Fitting a minibinder to a hydrogenase maturation protease

The chemical problem at this site is that it mixes greasy helical surface with acidic side chains and a polar loop. A binder has to cover the leucines and isoleucine without stranding nearby polar groups that would otherwise hydrogen-bond to water. The target is the hydrogenase maturation protease from Phnomibacter, and the binder has 89 residues. Both the interfaces and the binding effects described here come from computer models, with nothing measured.

Target: MKTTPHILVIGIGNSLRGDDAVGHWLADKIAADAHPFVTVQTMHQLHIEVLEQLQQYTHVMVIDAAIQNEPALLSAIAPQDTPAHAESHQADVVTLMQLHRNLYQQPIDWFTLRIAAQQFEMGTAISPACMQHAQTAYALWQQWLQQILNDSTL

Starting binder: MIIFGSDLKPKSEEEMKEKAKELFSDELKGPNVELLFFRVNNLDLMFVIQNGKIIKAAYEKVDGEPTEEDEEFIEKIIKLAKKQIEKNQ

Here is the predicted structure of the unmutated complex.
Amino acid sequence: MKTTPHILVIGIGNSLRGDDAVGHWLADKIAADAHPFVTVQTMHQLHIEVLEQLQQYTHVMVIDAAIQNEPALLSAIAPQDTPAHAESHQADVVTLMQLHRNLYQQPIDWFTLRIAAQQFEMGTAISPACMQHAQTAYALWQQWLQQILNDSTL
Amino acid sequence: MIIFGSDLKPKSEEEMKEKAKELFSDELKGPNVELLFFRVNNLDLMFVIQNGKIIKAAYEKVDGEPTEEDEEFIEKIIKLAKKQIEKNQ
Repeated sequence: MKTTPHILVIGIGNSLRGDDAVGHWLADKIAADAHPFVTVQTMHQLHIEVLEQLQQYTHVMVIDAAIQNEPALLSAIAPQDTPAHAESHQADVVTLMQLHRNLYQQPIDWFTLRIAAQQFEMGTAISPACMQHAQTAYALWQQWLQQILNDSTL
Repeated sequence: MIIFGSDLKPKSEEEMKEKAKELFSDELKGPNVELLFFRVNNLDLMFVIQNGKIIKAAYEKVDGEPTEEDEEFIEKIIKLAKKQIEKNQ
């Protein structure tokens, strides 16, 4: 079925804690592009009430800082994936995807965009290294968005 | 709501149906009863649904006993499930 994409981007982070602001920064940059099929939100952390707002979307992208070797990593979440924090009582993106699949009869494709981060000290700005990683993430986002739009008939 | 703590983890639809019969035998005899079960964050949840309403829910942790934090998370899941499952009634 050829469908119009409706994309929700959620930037995760804390603007008061150095590189932990990078998810918000990239989300804000994406919002400034003002693409008609892209909606952007920011928040400190995911919560399961987010699921109540997903009726109109076909894709969800969660952007967050991560401790990782790759400067930026864009990944699709598969139904069989396990939560990164299996002992966690907090919702993460895999948890939300699994809850959505079981409680809603609406297909959504879920993605993460992780940005390598190193410095989380209170009151610091995003480090220059993390900002370079965010630019790589932005390029991955642009390539991903173009692919989604090329696969659909608008 | 009936809660049984157990280290046993159901692994199939048949196992979950047997667990449901153990926990909710009277409810399962009623008309228009459905079961919904799934695992999330090492928690198994089961809902007994009759005429589009959740009439019973049960949960257990895959490994060990649920903590207070697990129970708070489960309450949020149950609240969300009620809103979604019952909203078309």

The binder initially uses its first strand, the following loop and its second helix. Phe38 and Val40 on the strand, with Phe73, Ile77, Leu80 and Ala81 on the helix, cover target Ile48, Thr95, Leu99 and Leu103. Binder Asn41 hydrogen-bonds to the target's loop and Thr95, while binder Lys83 pairs with target Glu52. Each variant is compared with the parent, meaning the best design up to that point.

1. Introducing F38Y/R39K into the binder decreases its predicted affinity. Phe38 on the strand lies against target Leu99, Asn102 and Leu103, whereas tyrosine keeps only the latter two. Lys39 gives up the arginine's faint contact with target Gln98. Binder Leu80 also loses target Leu51 and Leu103, although binder Lys76 gains a salt bridge to Glu49. The added hydroxyl may unsettle this greasy patch.

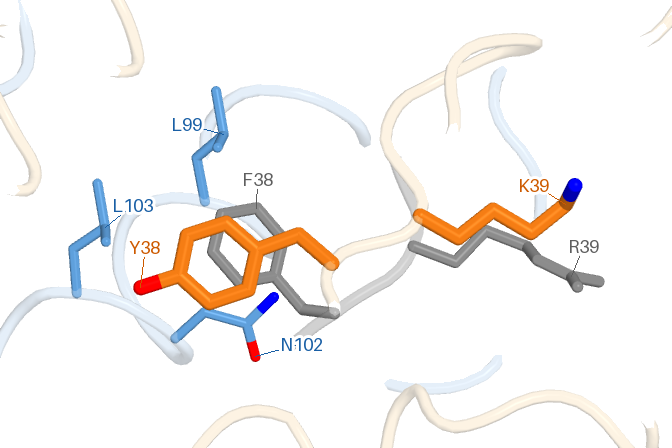
F38Y/R39K near target Leu99, Asn102 and Leu103, with old side chains gray, new ones orange and target residues blue. Here and below, any dashes link polar atoms that lie close in one sampled model; the text goes by what most predictions agree on, which may be fewer bonds.

2. For this binder, L36I/N41Q/E69V is predicted to hinder binding severely. Asn41 hydrogen-bonds to target Thr95 and the backbone of Ser88 and Gln90. The longer glutamine touches more of that loop but drops the Ser88 bond, suggesting that exact reach matters. Val69 only grazes target His89, where glutamate rested, and Ile36 loses a marginal contact with target Asn102 and Leu103.

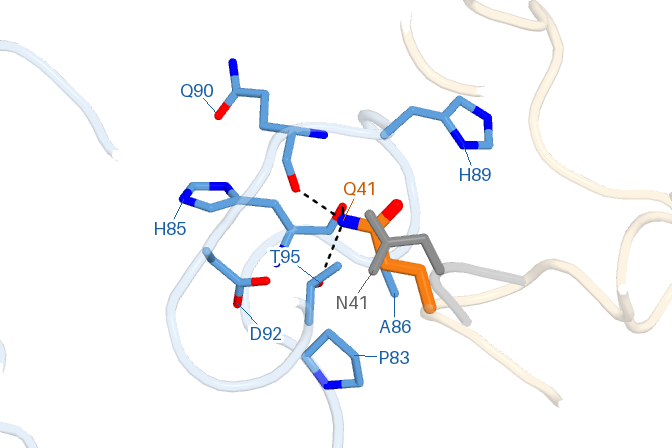
N41Q among target Pro83, His85, Ala86, His89, Gln90, Asp92 and Thr95.

3. The computed outcome for N41L/N42M/I77M, relative to the parent, is a large loss. The variant has no reliable docking arrangement, so only the old contacts can guide us. Leucine cannot make the side-chain hydrogen bonds of Asn41, a plausible cause. However, its loop neighbor Asn42 changes too, as does helical Ile77, which covers target Leu99.

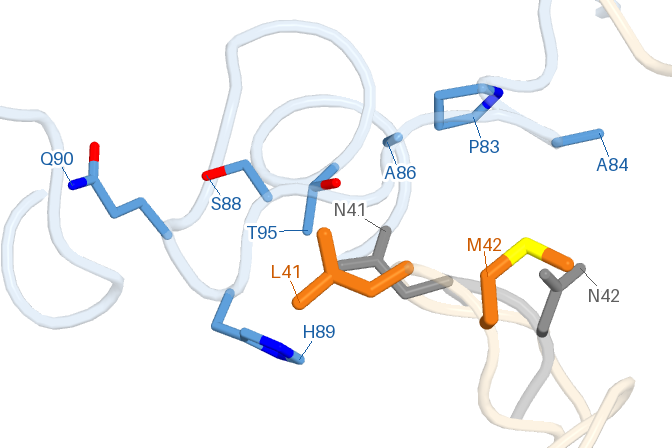
N41L/N42M beside target Pro83, Ala84, Ala86, Ser88, His89, Gln90 and Thr95.

4. N42H/F73H/A81I versus the parent: much weaker in the prediction. Again the binder cannot be placed with confidence. Phe73 spans target Ile48, His89 and Thr95, and a smaller, more polar histidine may fill that space poorly. Isoleucine adds bulk where Ala81 meets target Leu103, while the replaced Asn42 only brushes target Ala86 and Glu87.

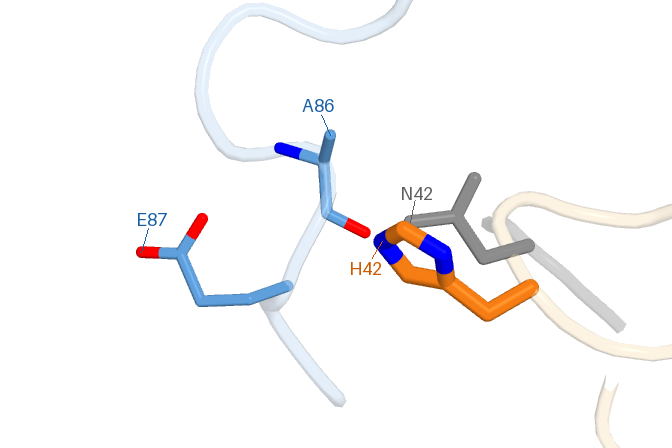
N42H near target Ala86 and Glu87, with the variant laid onto the parent's pose.

5. In the L36V/A81I variant, modelled recognition of the target is far poorer. Ile81 still touches target Leu103, and Val36 makes no lasting contact. Elsewhere, binder Phe38 loses target Leu99 as Phe73 picks it up, and binder Leu80 loses target Leu51. A branched side chain in the alanine's place may disturb the surrounding fit, though the shorter residue at 36 could also contribute.

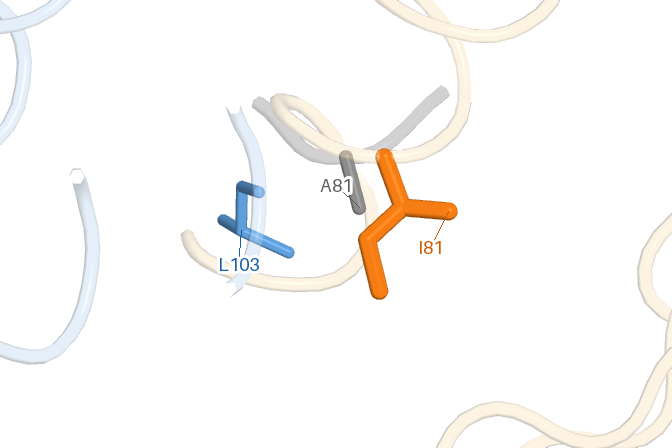
A81I beside target Leu103.

6. Introducing L36E/Q84K lowers the expected affinity. At the helix end, Lys84 keeps the glutamine's contact with target Tyr104 and adds Leu103, while Glu36 stays off the target. Across the interface, binder Asn41 trades its hydrogen bonds to target Ser88 and Thr95 for one to His89, and binder Val40 leaves Thr95. That rearrangement may outweigh the new contact.

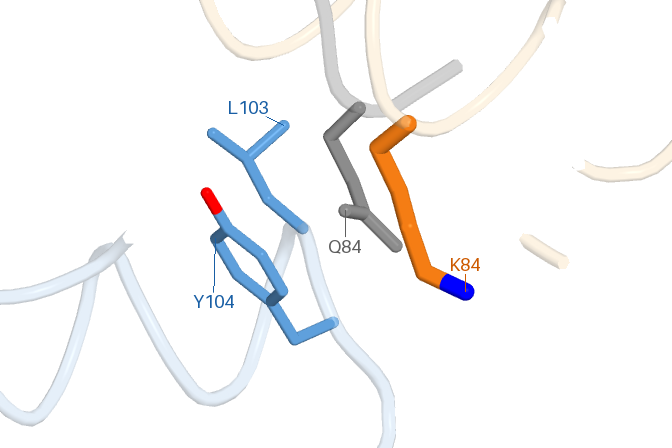
Q84K beside target Leu103 and Tyr104.

7. N41T/F73S/K83F is predicted to hinder binding greatly, and no dependable complex emerges. Threonine is polar but lacks the reach and amide of Asn41. Serine removes the ring that meets target Ile48 and His89, and phenylalanine cannot replace the salt bridge to target Glu52. Any of these could be costly.

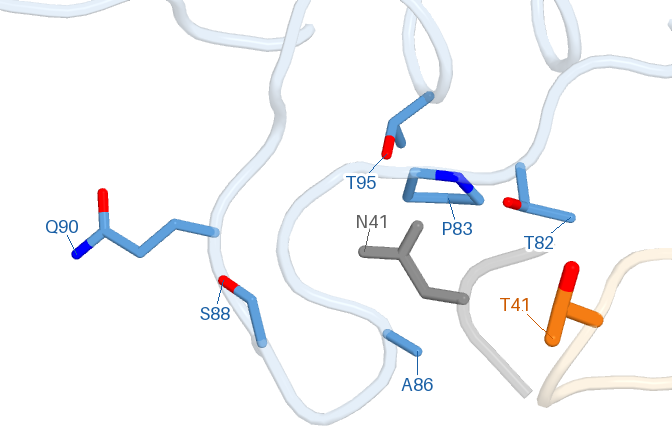
N41T near target Thr82, Pro83, Ala86, Ser88, Gln90 and Thr95, with the variant laid onto the parent's pose.

8. Against the parent, the computed result for R39Q/A81N is a loss. Neither new residue holds a contact, so Ala81's contact with target Leu103 disappears. The binder shifts, bringing its Phe47 against Leu103 but losing the Asn41 bond to target Ser88 and the Glu69 contact with target His89. An amide is probably a poor partner for leucine.

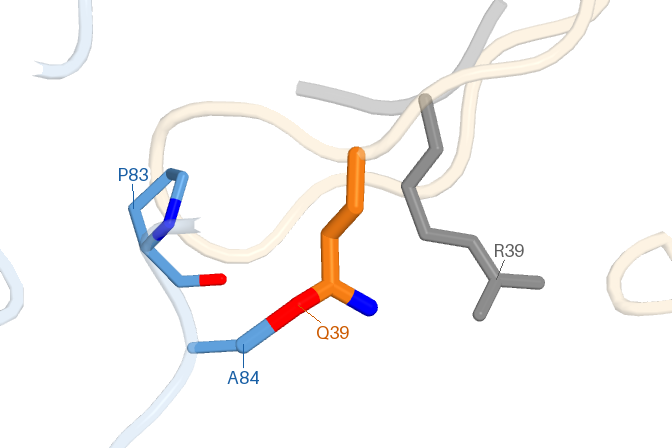
R39Q with target Pro83 and Ala84.

9. V40L/E69I/L80A versus the parent: predicted to be far weaker. No trustworthy placement is found. Alanine removes most of a side chain that touches target Ile48, Leu51, Glu52 and Leu103, which could leave a gap. Meanwhile, leucine enlarges the residue facing target Thr95 and Leu99, and isoleucine takes away the acid beside target His89.

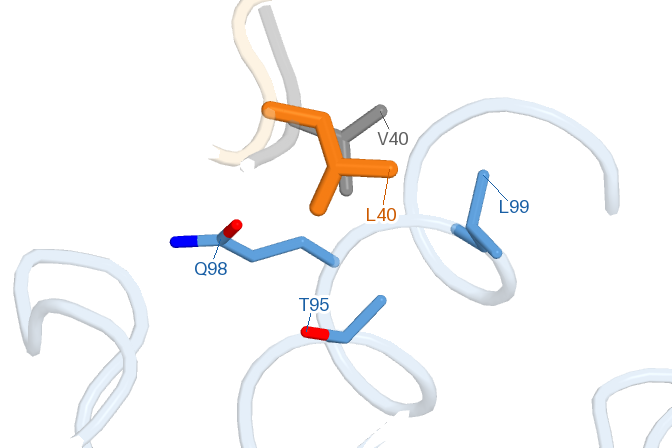
V40L near target Thr95, Gln98 and Leu99, with the variant laid onto the parent's pose.

10. With I77V/A81V, computed recognition is much poorer. The two helical valines still meet target Leu99 and Leu103, respectively, but binder Phe73 loses target Ile48 and binder Asn41 loses its bond to Ser88. Shrinking one residue while enlarging another a turn away may change how the helix sits, despite keeping both hydrophobic.

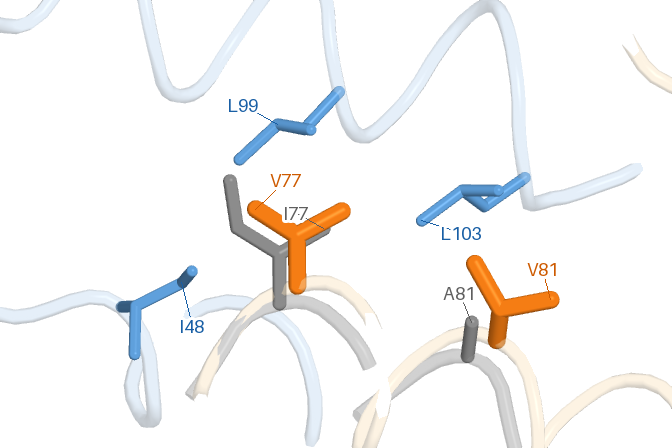
I77V/A81V facing target Ile48, Leu99 and Leu103.

11. Introducing L36R/K83F sharply reduces predicted affinity and leaves the binding geometry unresolved. Arginine puts a charge on the strand near target Asn102 and Leu103, and phenylalanine again removes the partner of target Glu52. The lost salt bridge is a reasonable suspect, but every variant that replaces Leu36 has also fared worse.

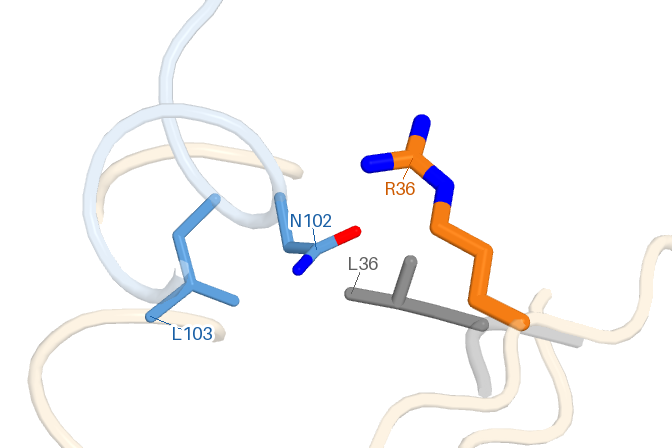
L36R near target Asn102 and Leu103.

12. G5S/Q50E/L80I helps binding in the model, and this variant becomes the parent. Ile80 keeps target Ile48 and Glu52 while exchanging Leu51 and Leu103 for Tyr104. Ser5, in a loop, just reaches target Asn102, and position 50 on the second strand remains off the interface. Binder Asp70 gains a hydrogen bond to the backbone of target His89. Isoleucine may seat the helix better while preserving hydrophobic bulk, but the three mutations share the credit.

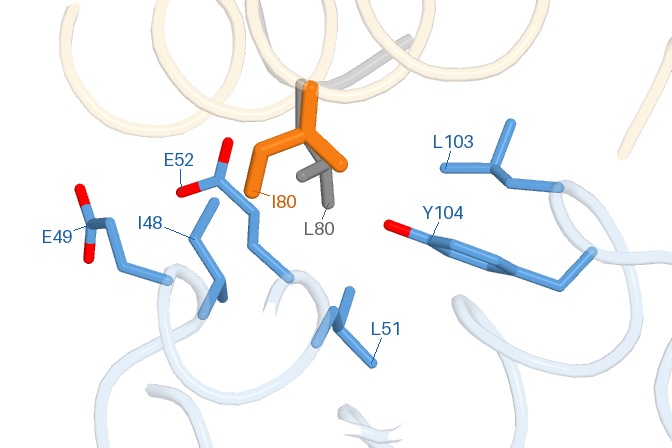
L80I among target Ile48, Glu49, Leu51, Glu52, Leu103 and Tyr104.

13. The predicted outcome for S6Q/V40I/K83S, compared with the new parent, is a heavy loss. Ser83 cannot reach target Glu52, and Gln6 loses a faint contact with target Asn102. Ile40 keeps target Leu99 but swaps Thr95 for Gln98. Binder Phe38 comes off Leu99, and the Asp70 bond to His89 disappears. Crowding on the strand and loss of the charge pair are both plausible causes.

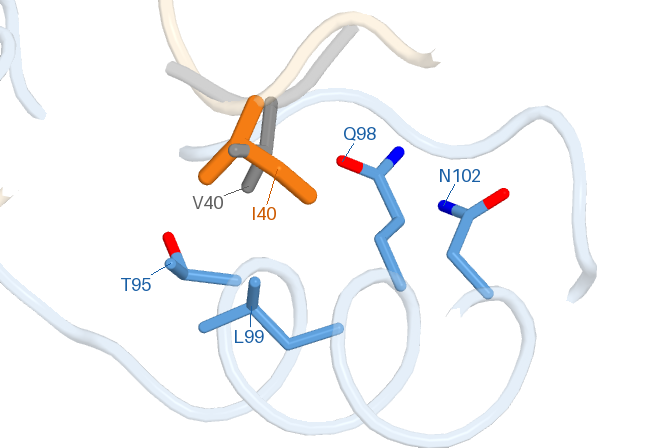
V40I beside target Thr95, Gln98, Leu99 and Asn102.

14. F37I/T67S versus the parent: stronger, as modelled, so both mutations are carried forward. Position 37 on the strand has no consistent target contact before or after. Ser67, in a loop, now grazes target His89, while binder Ile80 loses target Tyr104. These small contact changes do not explain the gain.

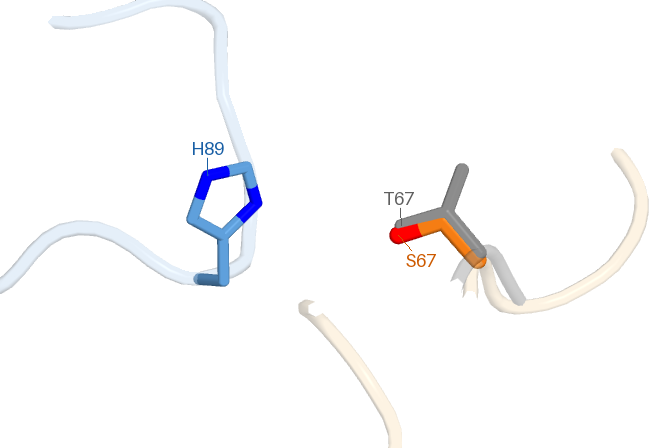
T67S near target His89.

15. In the V40Q/Q84D/K87R variant, predicted recognition is far poorer, and the parent stays. The binder docks differently. Gln40 abandons target Thr95 and Leu99 to touch His47 and hydrogen-bond to Glu49 and the backbone of Ile48. Asp84 meets target Leu103 and Tyr104, and Arg87, like the lysine, only skims target Gln55. The new polar bonds apparently cannot compensate for losing the original fit.

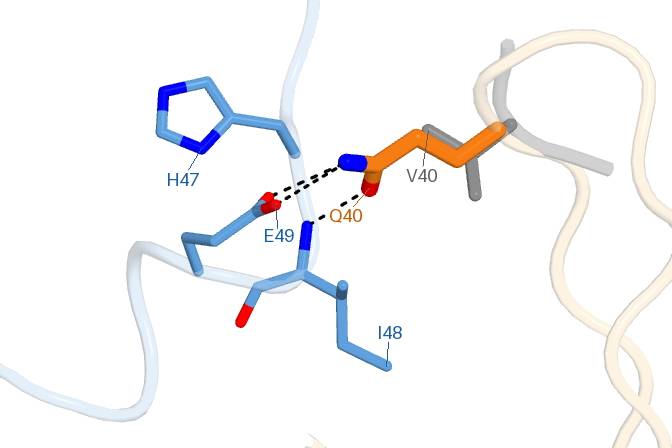
V40Q near target His47, Ile48 and Glu49, with the parent laid onto the variant's pose.

The best design overall is variant 14, carrying G5S/F37I/Q50E/T67S/L80I. It is predicted to bind far better than the starting binder, and its interface is modelled with confidence.

Final binder: MIIFSSDLKPKSEEEMKEKAKELFSDELKGPNVELLIFRVNNLDLMFVIENGKIIKAAYEKVDGEPSEEDEEFIEKIIKIAKKQIEKNQ

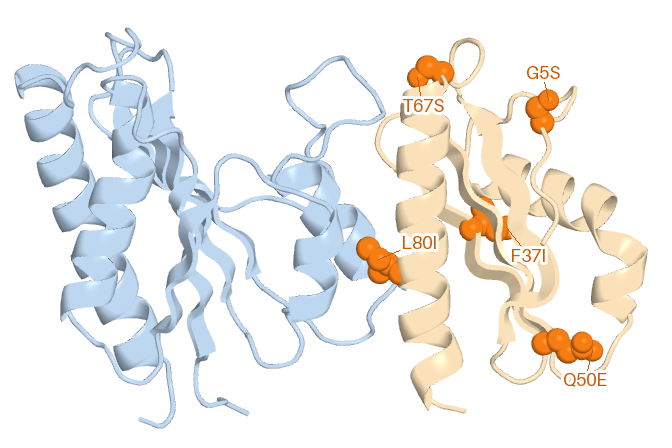
The final complex, with the target pale blue, the binder pale orange and side chains that differ from the start as orange spheres.

So what does this target want? Every variant combines mutations, so individual preferences are inferences. The predictions favor a closely fitted hydrophobic core: binder Phe38 and Val40 over target Leu99, Phe73 and Ile77 against Ile48, a substantial aliphatic residue such as isoleucine at 80, and a small alanine at 81 facing Leu103.

Around that core, they favor precise polar partners. Binder Asn41 bonds to target Thr95 and the backbone of Ser88 and Gln90. In the final model, binder Leu43 also touches Ser88, and Lys61 and Asp70 hydrogen-bond to it. Binder Glu69 rests against target His89, Lys83 supplies a positive charge for Glu52, and Gln84 meets Tyr104.

The predictions argue against enlarging positions 40 or 81, making the core more polar, and replacing Leu36, Asn41, Phe73 or Lys83. They favor keeping that arrangement while making modest changes at its edges.